A tryptophan stands one helical turn from a glycine on the target, putting the largest side chain next to a spot with none. The target is a winged helix-turn-helix domain-containing protein from Planctomycetia, possibly just one domain of it, and the binder is a nanobody. Every structure and every shift in binding described here is computed, not measured.

Target sequence: MSAEIESHQVESIGVVAGVVWQYLSEHEPVTLSKLSREIEAPRDLVMQAVGWLGREGKIEFHQGSRSKLISLVKE

Starting nanobody: QVQLQESGGGLVQAGGSLRLSCAVSGSTSDIFSLDWYRQAPGKQRELVASLSSFDGPTYADSVKGRFTITRDNAKNTVYLQMNSLKPEDTAVYYCHAQRLERGSRLRLSSYWGQGTQVTVSS

Folding the sequences together gives this model.
């Protein structure tokens, strides 16, 4: 039971990570707040997806004038 | 908005091969993933193979090394090459697509084909 629940959570994070990745590939650097508003998924799941992408080295953080921004690592 | 039409199913002897095709039409510009699922009688529908814009191909453990998913973008068609078929591969195979919907927020919508029967005799 708990292994199945954990598996579904990981799959959901992976799917949302793909959506986050797609969004970032098409946009200028954005704040986490704007990212969460632009993707129709629970905020917590979006944040977990950003963490996943960050762990995989796909995210850059930038210090903006008023807040931190994120974007994809350029290839 | 997306229509999926499977073909290529049929009866084949164990050890044989089949190639399933799924023609994708309609609003095809924002297809995020194309997948194959299967459902045997009395069992839950299961993911067999997946191809997404985000990751390369993934496969269920039961089919790794035997099945290959590919996409021909020029033909808007996804294929499932099934080799070394076994009786336990007998099922209805469904094409599935997820499309990015770009309303006020970005979301995914699911679309399913009608299915194609694959029967593997011993």
């Amino acid at each position: 039971m708990s292994a199945e629940i954990e598996s579904h959570q990981v799959e959901s994070i992976g799917v949302v990570a793909g959506v986050v990745w797609q969004y970032l590939s098409e946009h200028e650097p954005v704040t986490l707040s704007k990212l969460s508003r632009e993707i129709e998924a629970p905020r917590d799941l979006v944040m977990q997806a950003v963490g996943w992408l960050g762990r995989e080295g796909k995210i850059e953080f930038h210090q903006g004038s008023r807040s931190k921004l994120i974007s994809l690592v350029k290839e | 908005q997306v229509q999926l039409q499977e073909s290529g199913g049929g009866l084949v002897q164990a050890g044989g091969s089949l190639r399933l095709s799924c023609a994708v039409s309609g609003s095809t510009s924002d297809i995020f993933s194309l997948d194959w699922y299967r459902q045997a009688p009395g069992k839950q529908r299961e993911l067999v193979a997946s191809l997404s814009s985000f990751d390369g191909p993934t496969y269920a453990d039961s089919v790794k090394g035997r099945f290959t998913i590919t996409r021909d973008n020029a033909k808007n068609t996804v294929y499932l090459q099934m080799n070394s078929l076994k009786p336990e591969d007998t099922a209805v195979y469904y094409c599935h697509a997820q499309r990015l919907e770009r309303g006020s927020r970005l979301r995914l919508s699911s679309y399913w084909g009608q299915g194609t029967q694959v029967t593997v005799s011993s």

Residues are numbered sequentially along each chain, without an antibody numbering scheme. At the start, the binder's CDR1 and CDR2 lie against the target helix bearing G18 and W21, while CDR3 runs from V19 toward the loop around E40. Each variant is compared with the reference, the best design so far.

What does Q98E do in CDR3? It is predicted to be damaging. The binder's Q98 has no steady target contact, and with glutamate the complex cannot be placed confidently. An extra negative charge may be unwelcome beside a site rich in glutamates, but the contacts do not show a cause.

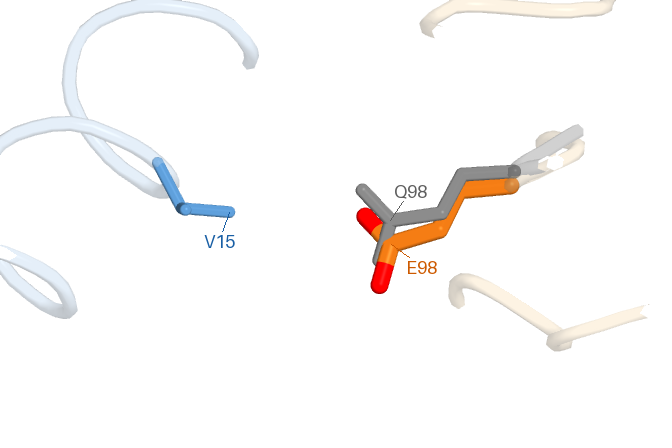
Q98E is overlaid on the earlier pose near the target's V15, with the old side chain gray, the new one orange and target residues blue. These views use one predicted model apiece and draw its polar contacts as dashes; the text follows the consensus of the predictions, so the two can differ.

How does F54L+R105S fare? It ranks lower. In the reference, F54 of CDR2 rests on the target's A17, G18, W21 and L53, while R105 of CDR3 hydrogen-bonds to the target backbone at S36, R37 and I39. Both replacements are smaller and might leave these contacts unfilled, but no reliable pose emerges, and neither change can be singled out.

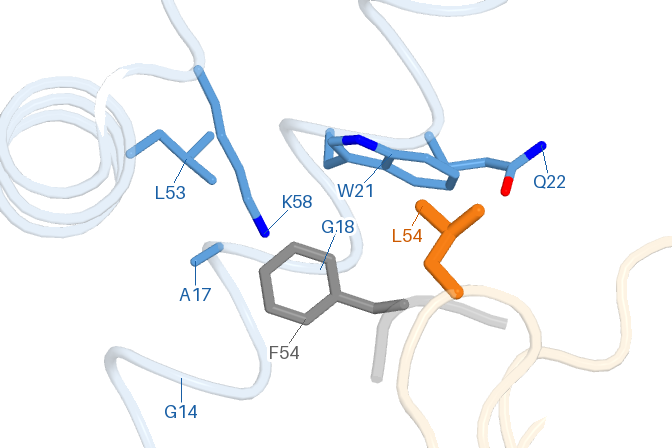
F54L is overlaid on the earlier pose near the target's A17, G18, W21 and L53.

What happens with L106Y in CDR3? The modelled interaction gets much stronger. Leucine lies against the target's V19 and Y23 and makes backbone-to-backbone hydrogen bonds with E38 and E40. Tyrosine keeps all this, reaches H27 and I39, and hydrogen-bonds to E26. The pose shifts, and the binder's R105 loses its bond to S36. A ring with a polar tip seems well suited to this hydrophobic patch with an acidic rim. The variant becomes the reference.

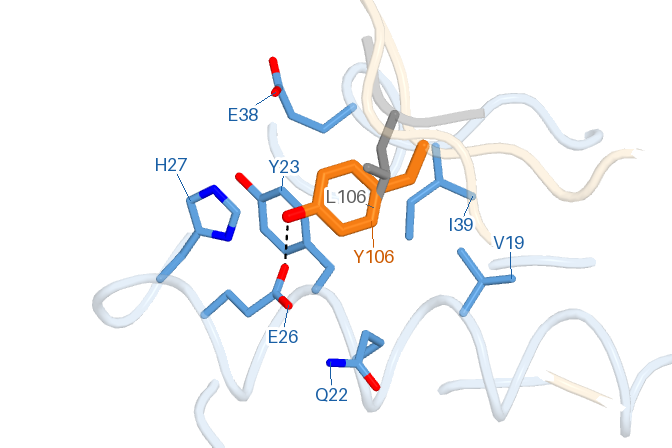
L106Y is shown among the target's V19, Y23, E26, H27 and I39.

What about F54Y+R105Y? The pair is expected to hurt badly. The binder's F54 now also touches the target's W52 and K58, and R105 still bonds to the backbone of R37 and I39. One change puts a hydroxyl into mostly nonpolar surroundings, and the other trades a flexible, charged hydrogen-bond donor for a rigid ring. Either could matter, and the variant's pose is too uncertain to say.

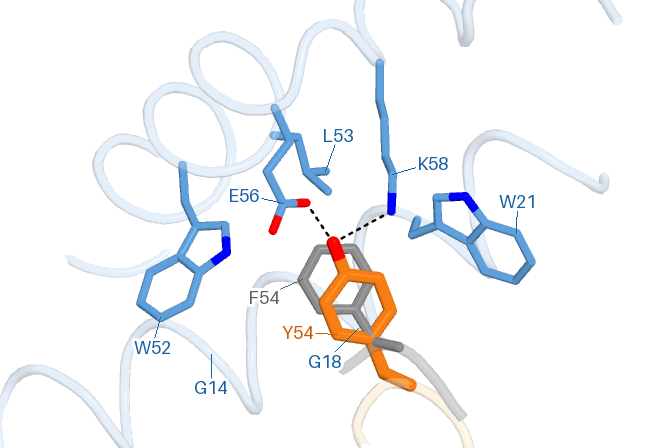
F54Y is shown near the target's G18, W21, W52, L53 and K58.

Where does F54M+Q98F land? It is predicted to be advantageous. Methionine keeps contact with the target's G18, W21 and K58 but gives up A17, W52 and L53. At binder position 98, phenylalanine settles on the target's V15, which glutamine only grazes. As the pose shifts, the binder's F32 and S53 reach W21, its Y106 leaves V19, and its D55 nears the like-charged E56. Covering V15 is a plausible source of the gain, though the changes are not separated. Both are carried forward.

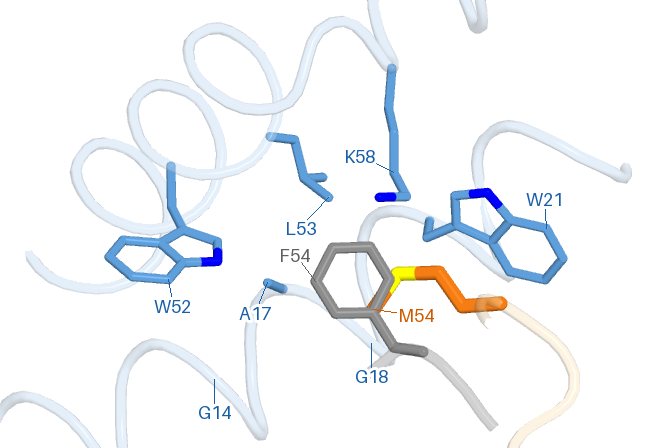
F54M is shown beside the target's G18, W21 and K58.

How does the binder respond to F32L+Y106S? It ranks far lower. The reference has F32 of CDR1 against the target's G18 and W21, and Y106 against Y23, E26 and H27. Both rings disappear in the variant, which has no trustworthy pose. Serine is probably too short to stand in for tyrosine, though this pair alone cannot assign the loss.

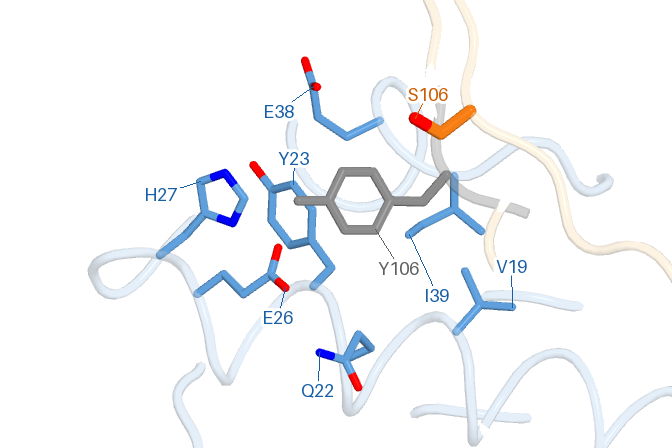
Y106S is overlaid on the earlier pose near the target's Y23, E26 and H27.

What comes of M54R+Y106V? The modelled interaction gets much weaker, and the pose is again uncertain. Arginine would bring a positive charge to where methionine touches the target's W21 and positively charged K58. Valine has neither tyrosine's reach nor a hydroxyl for E26. Both are reasonable suspects.

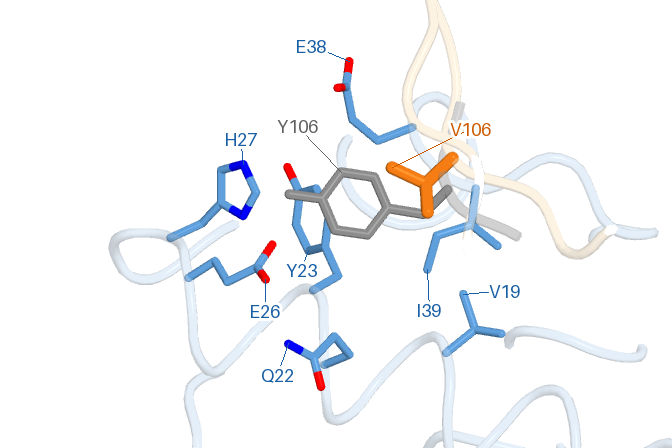
Y106V is shown near the target's V19, Y23, E26 and H27.

What is the effect of F32Y+L100F? It is predicted to be very damaging. The binder's Y32 keeps the target's G18 but loses W21. In CDR3, F100 adds G18 and V19 to the Q22 contact that leucine makes, while the binder's L108 loses V15. Two rings now meet at the same glycine, so crowding is possible. Added contacts need not mean a better fit.

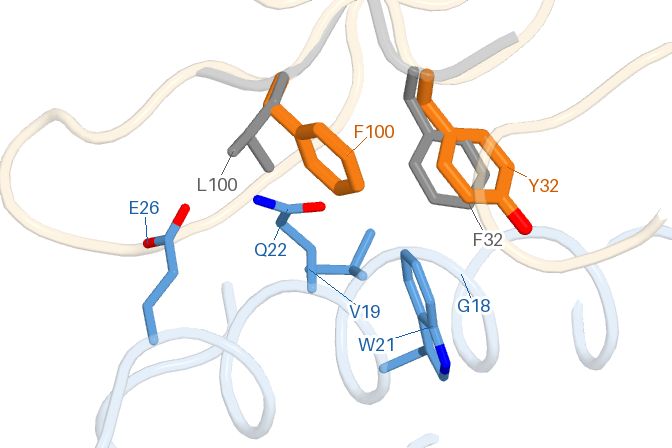
L100F and F32Y are shown around the target's G18, V19, W21 and Q22.

How does R105W+L108V turn out? It is expected to hurt greatly. The binder's R105 lies along the target's E38, I39 and E40, and L108 of CDR3 covers V15 and V19. Tryptophan may be too bulky for the first spot, or valine too short for the second. With no dependable pose, these remain guesses.

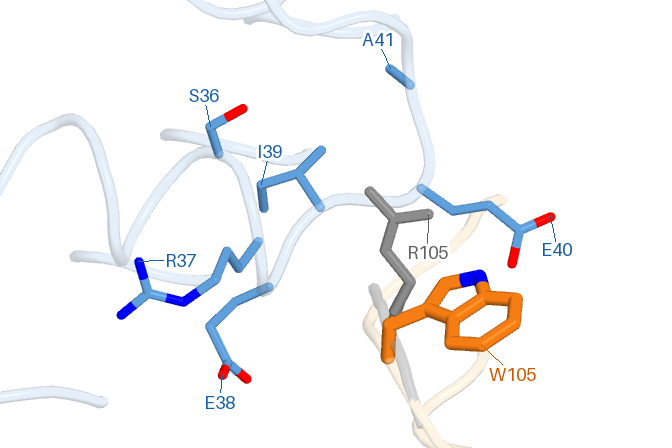
R105W is overlaid on the earlier pose along the target's S36 to A41.

And Y106I+L108V? This variant ranks far lower. Isoleucine keeps the backbone bonds to the target's E38 and E40 and the contact with Y23, but loses H27 and the hydrogen bond to E26. Valine touches V10 and V15 instead of V15 and V19. In the shifted pose, the binder's F32 and L100 pick up V19, while F32 leaves W21 and R105 loses some packing. The backbone bonds alone appear insufficient when these two side chains shrink.

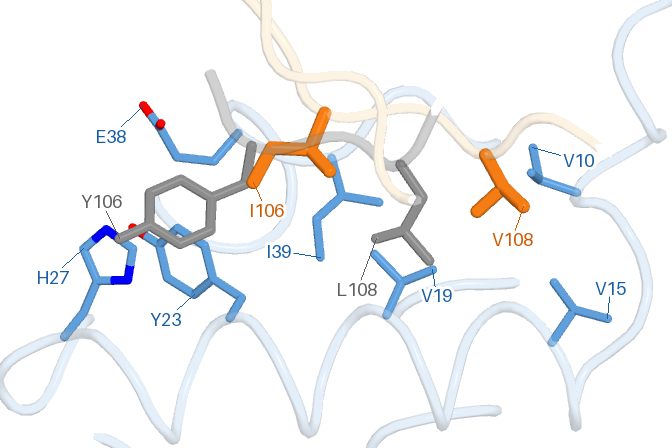
Y106I and L108V are shown with the target's V10, V15, V19, Y23 and H27.

What does S104G do in CDR3? It is predicted to be tolerated, with about the same rank. Neither serine nor glycine makes a lasting contact with the target, so this side chain seems to contribute little. The reference keeps its serine.

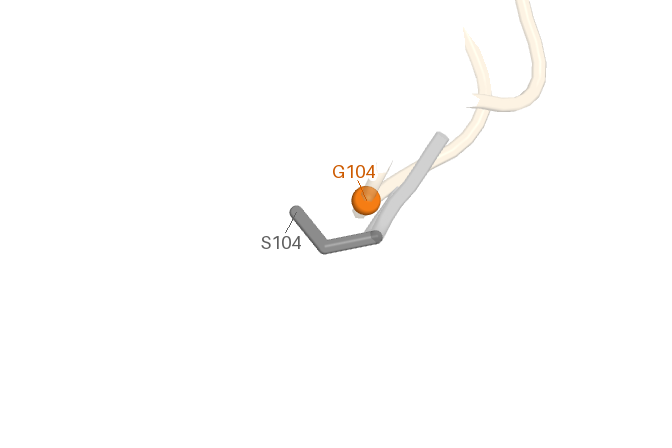
S104G is shown with the old binder overlaid on the new pose and no target residue close enough to draw.

What follows from L100P? The modelled interaction gets far weaker. Leucine rests on the target's Q22, whereas the proline variant cannot be positioned with confidence. Proline restricts the backbone and removes its amide hydrogen, so it may distort CDR3 as well as give up that contact.

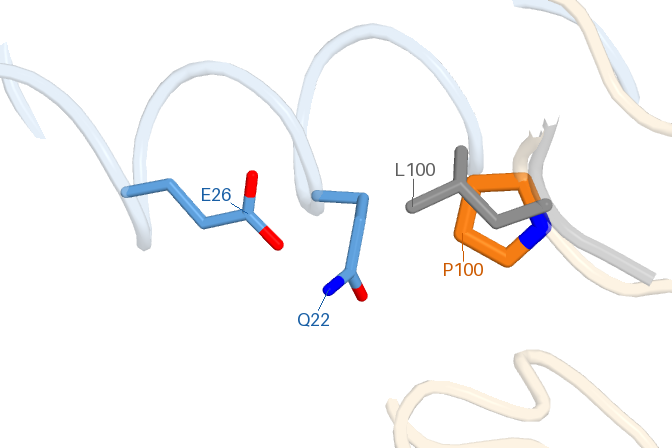
L100P is shown near the target's Q22 and E26.

Where does R105I leave the design? It ranks about level with the reference and is not kept. Isoleucine loses arginine's hydrogen bonds to the target backbone but still lies against E38 and E40. The pose shifts, moving the binder's F32 from W21 to V19 and Q22, letting its Y37 bond to the target's H8, and separating D55 from E56. Arginine's bonds thus look replaceable, perhaps because these adjustments compensate.

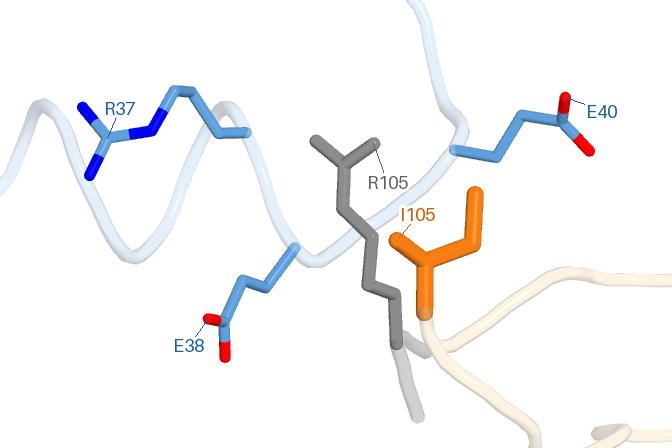
R105I is shown near the target's R37, E38 and E40, with the old binder overlaid on the new pose.

How about S53D+F98V? The pair is predicted to be strongly damaging. The binder's S53 in CDR2 sits against the target's W21, but aspartate only brushes W21 and Q22. Valine at 98 loses steady contact with V15. Although the binder's Y106 gains V19 and I39 as the pose shifts, a charge beside tryptophan, an uncovered V15, or both may outweigh that.

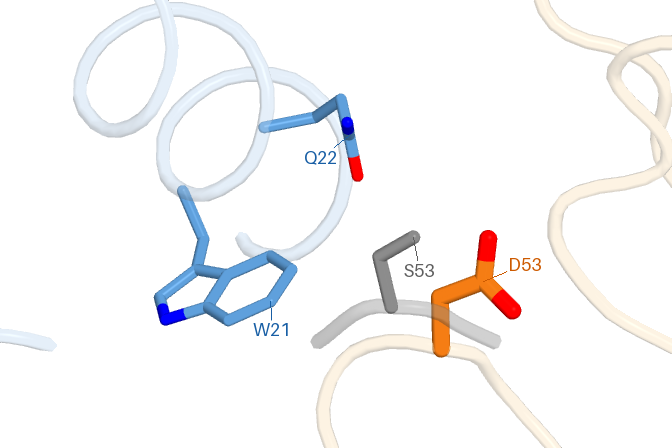
S53D is shown beside the target's W21 and Q22.

What happens with F32S alone? It is predicted to be tolerated, leaving the rank essentially unchanged. Serine gives up the ring's contacts with the target's G18 and W21. However, the pose shifts so that the binder's M54 reaches A17, and its L100 and Y106 reach V19. The binder's D55 moves away from both the repelling E56 and its salt-bridge partner K58. The ring seems dispensable when neighbors can resettle, but the reference stays as it is.

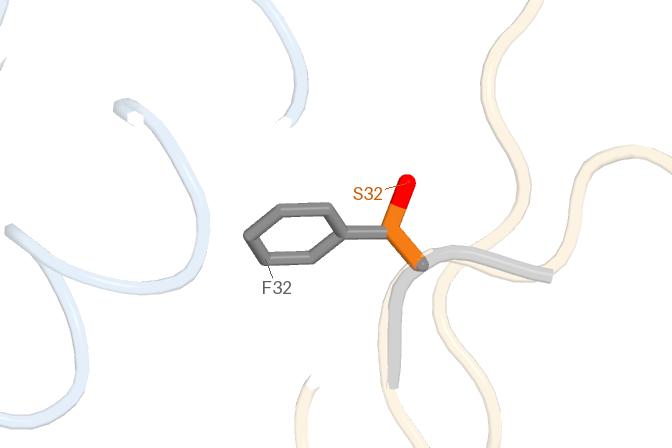
F32S is shown with the old binder overlaid on the new pose and no target residue near enough to draw.

What does F32L+S52T bring? It is expected to help. Leucine lies on the target's G18 and V19 rather than G18 and W21. In CDR2, threonine, a methyl group larger than serine, makes a new contact with the target's G14. The pose shifts, bringing the binder's framework L47 to E11, M54 to A17 and D55 to the target's W52, away from E56 and K58. Modest side chains may fit closely over the two glycines, though the credit cannot be divided. This is the new reference, and it suggests that Y106S was the main problem in the earlier F32L pairing.

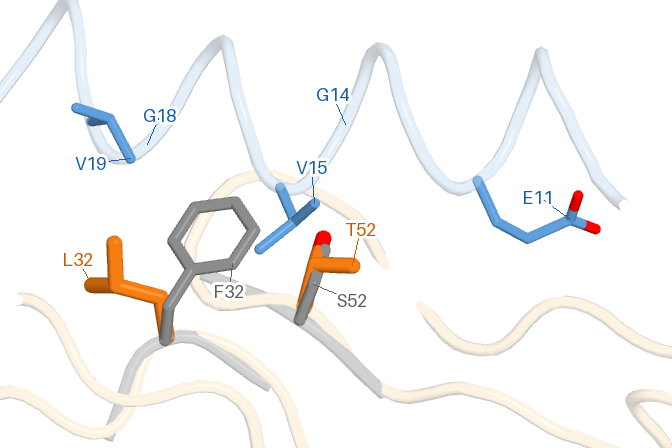
F32L and S52T are shown near the target's G14, G18 and V19, with the old binder overlaid on the new pose.

How does T58F+S110N compare? The modelled interaction is about as strong as before. In CDR2, phenylalanine rests on the target's E11, which threonine scarcely reaches. In CDR3, asparagine firms up a faint contact with the target's S2 and bonds to the backbone of A3, while the binder's W112 bonds to that of M1. Chain ends are often mobile, which may limit what these contacts are worth. Neither change is kept.

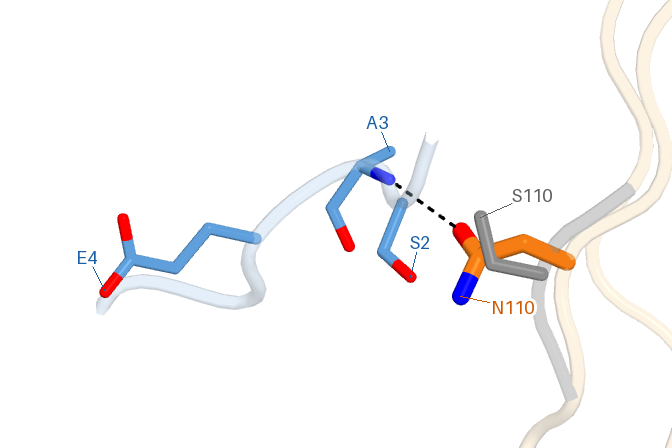
S110N is shown beside the target's S2, A3 and E4.

What results from M54F+Y106W? It ranks lower. Phenylalanine keeps the target's W21 and K58 and adds L53, but loses A17 and G18. Tryptophan retains the backbone bonds and much of tyrosine's packing, yet loses I39 and the hydrogen bond to E26. The binder's R102 also loses a bond to Q22. The missing hydroxyl may matter, but so may the altered fit at 54.

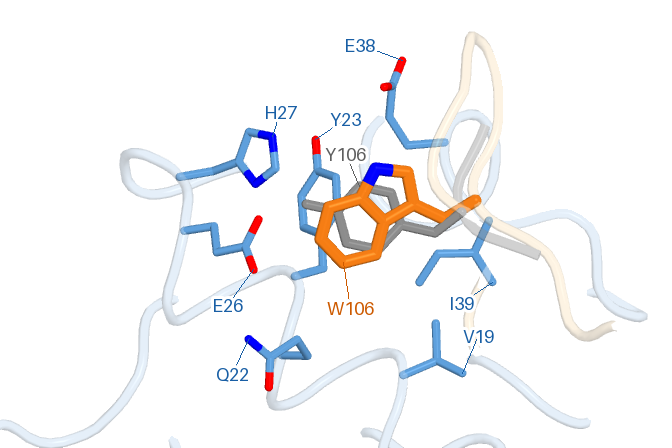
Y106W is shown among the target's V19, Q22, Y23, E26 and H27.

What does T58F do by itself? It is predicted to be tolerated, with no clear gain or loss. The ring again rests on the target's E11, while the binder's M54 loses contact with the target's K58. A charged surface residue probably offers a phenyl ring little reward, and the change is not adopted.

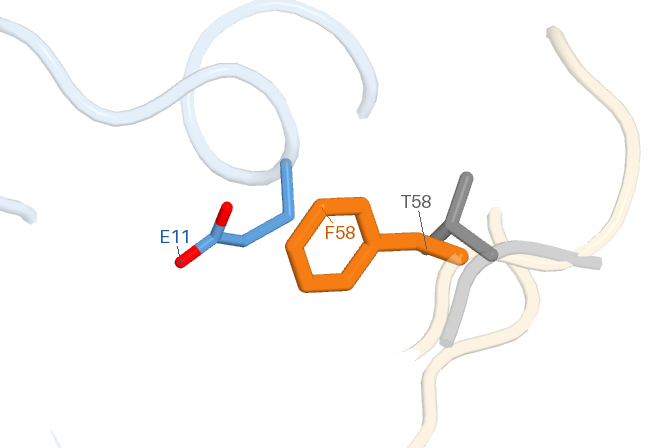
T58F is shown next to the target's E11.

The best design overall carries F32L+S52T+F54M+Q98F+L106Y. It ranks far above the starting nanobody, and its interface is predicted with confidence.

Final nanobody: QVQLQESGGGLVQAGGSLRLSCAVSGSTSDILSLDWYRQAPGKQRELVASLTSMDGPTYADSVKGRFTITRDNAKNTVYLQMNSLKPEDTAVYYCHAFRLERGSRYRLSSYWGQGTQVTVSS

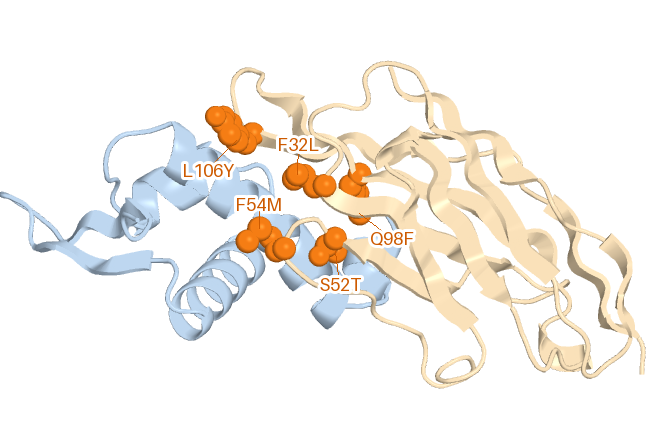
The final complex is shown with the target pale blue, the binder pale orange and the side chains that differ from the start as orange spheres.

The predictions favor, most clearly, tyrosine at binder position 106. Its ring packs among the target's V19, Y23, H27 and I39, it hydrogen-bonds to E26, and its backbone pairs with E38 and E40. Along the neighboring helix they favor nonpolar cover: F98 and L108 over V15, with L100 on V19 and Q22. On less isolated evidence, they favor moderate or flexible side chains over the target's glycines, with T52 at G14 and L32 and M54 around G18, the methionine also reaching W21. At the polar edge, the binder's R102 pairs with E26 and R105 bonds to the loop backbone, although isoleucine at 105 ranks about as well.

The predictions argue against glutamate at binder position 98 and proline at 100. From paired changes, they also caution against replacing Y106, shortening L108, placing charges at 53 or 54, putting rings at 105, and enlarging 32 and 100 together. Extra contacts with the target's E11 or its N-terminus bring no evident predicted benefit.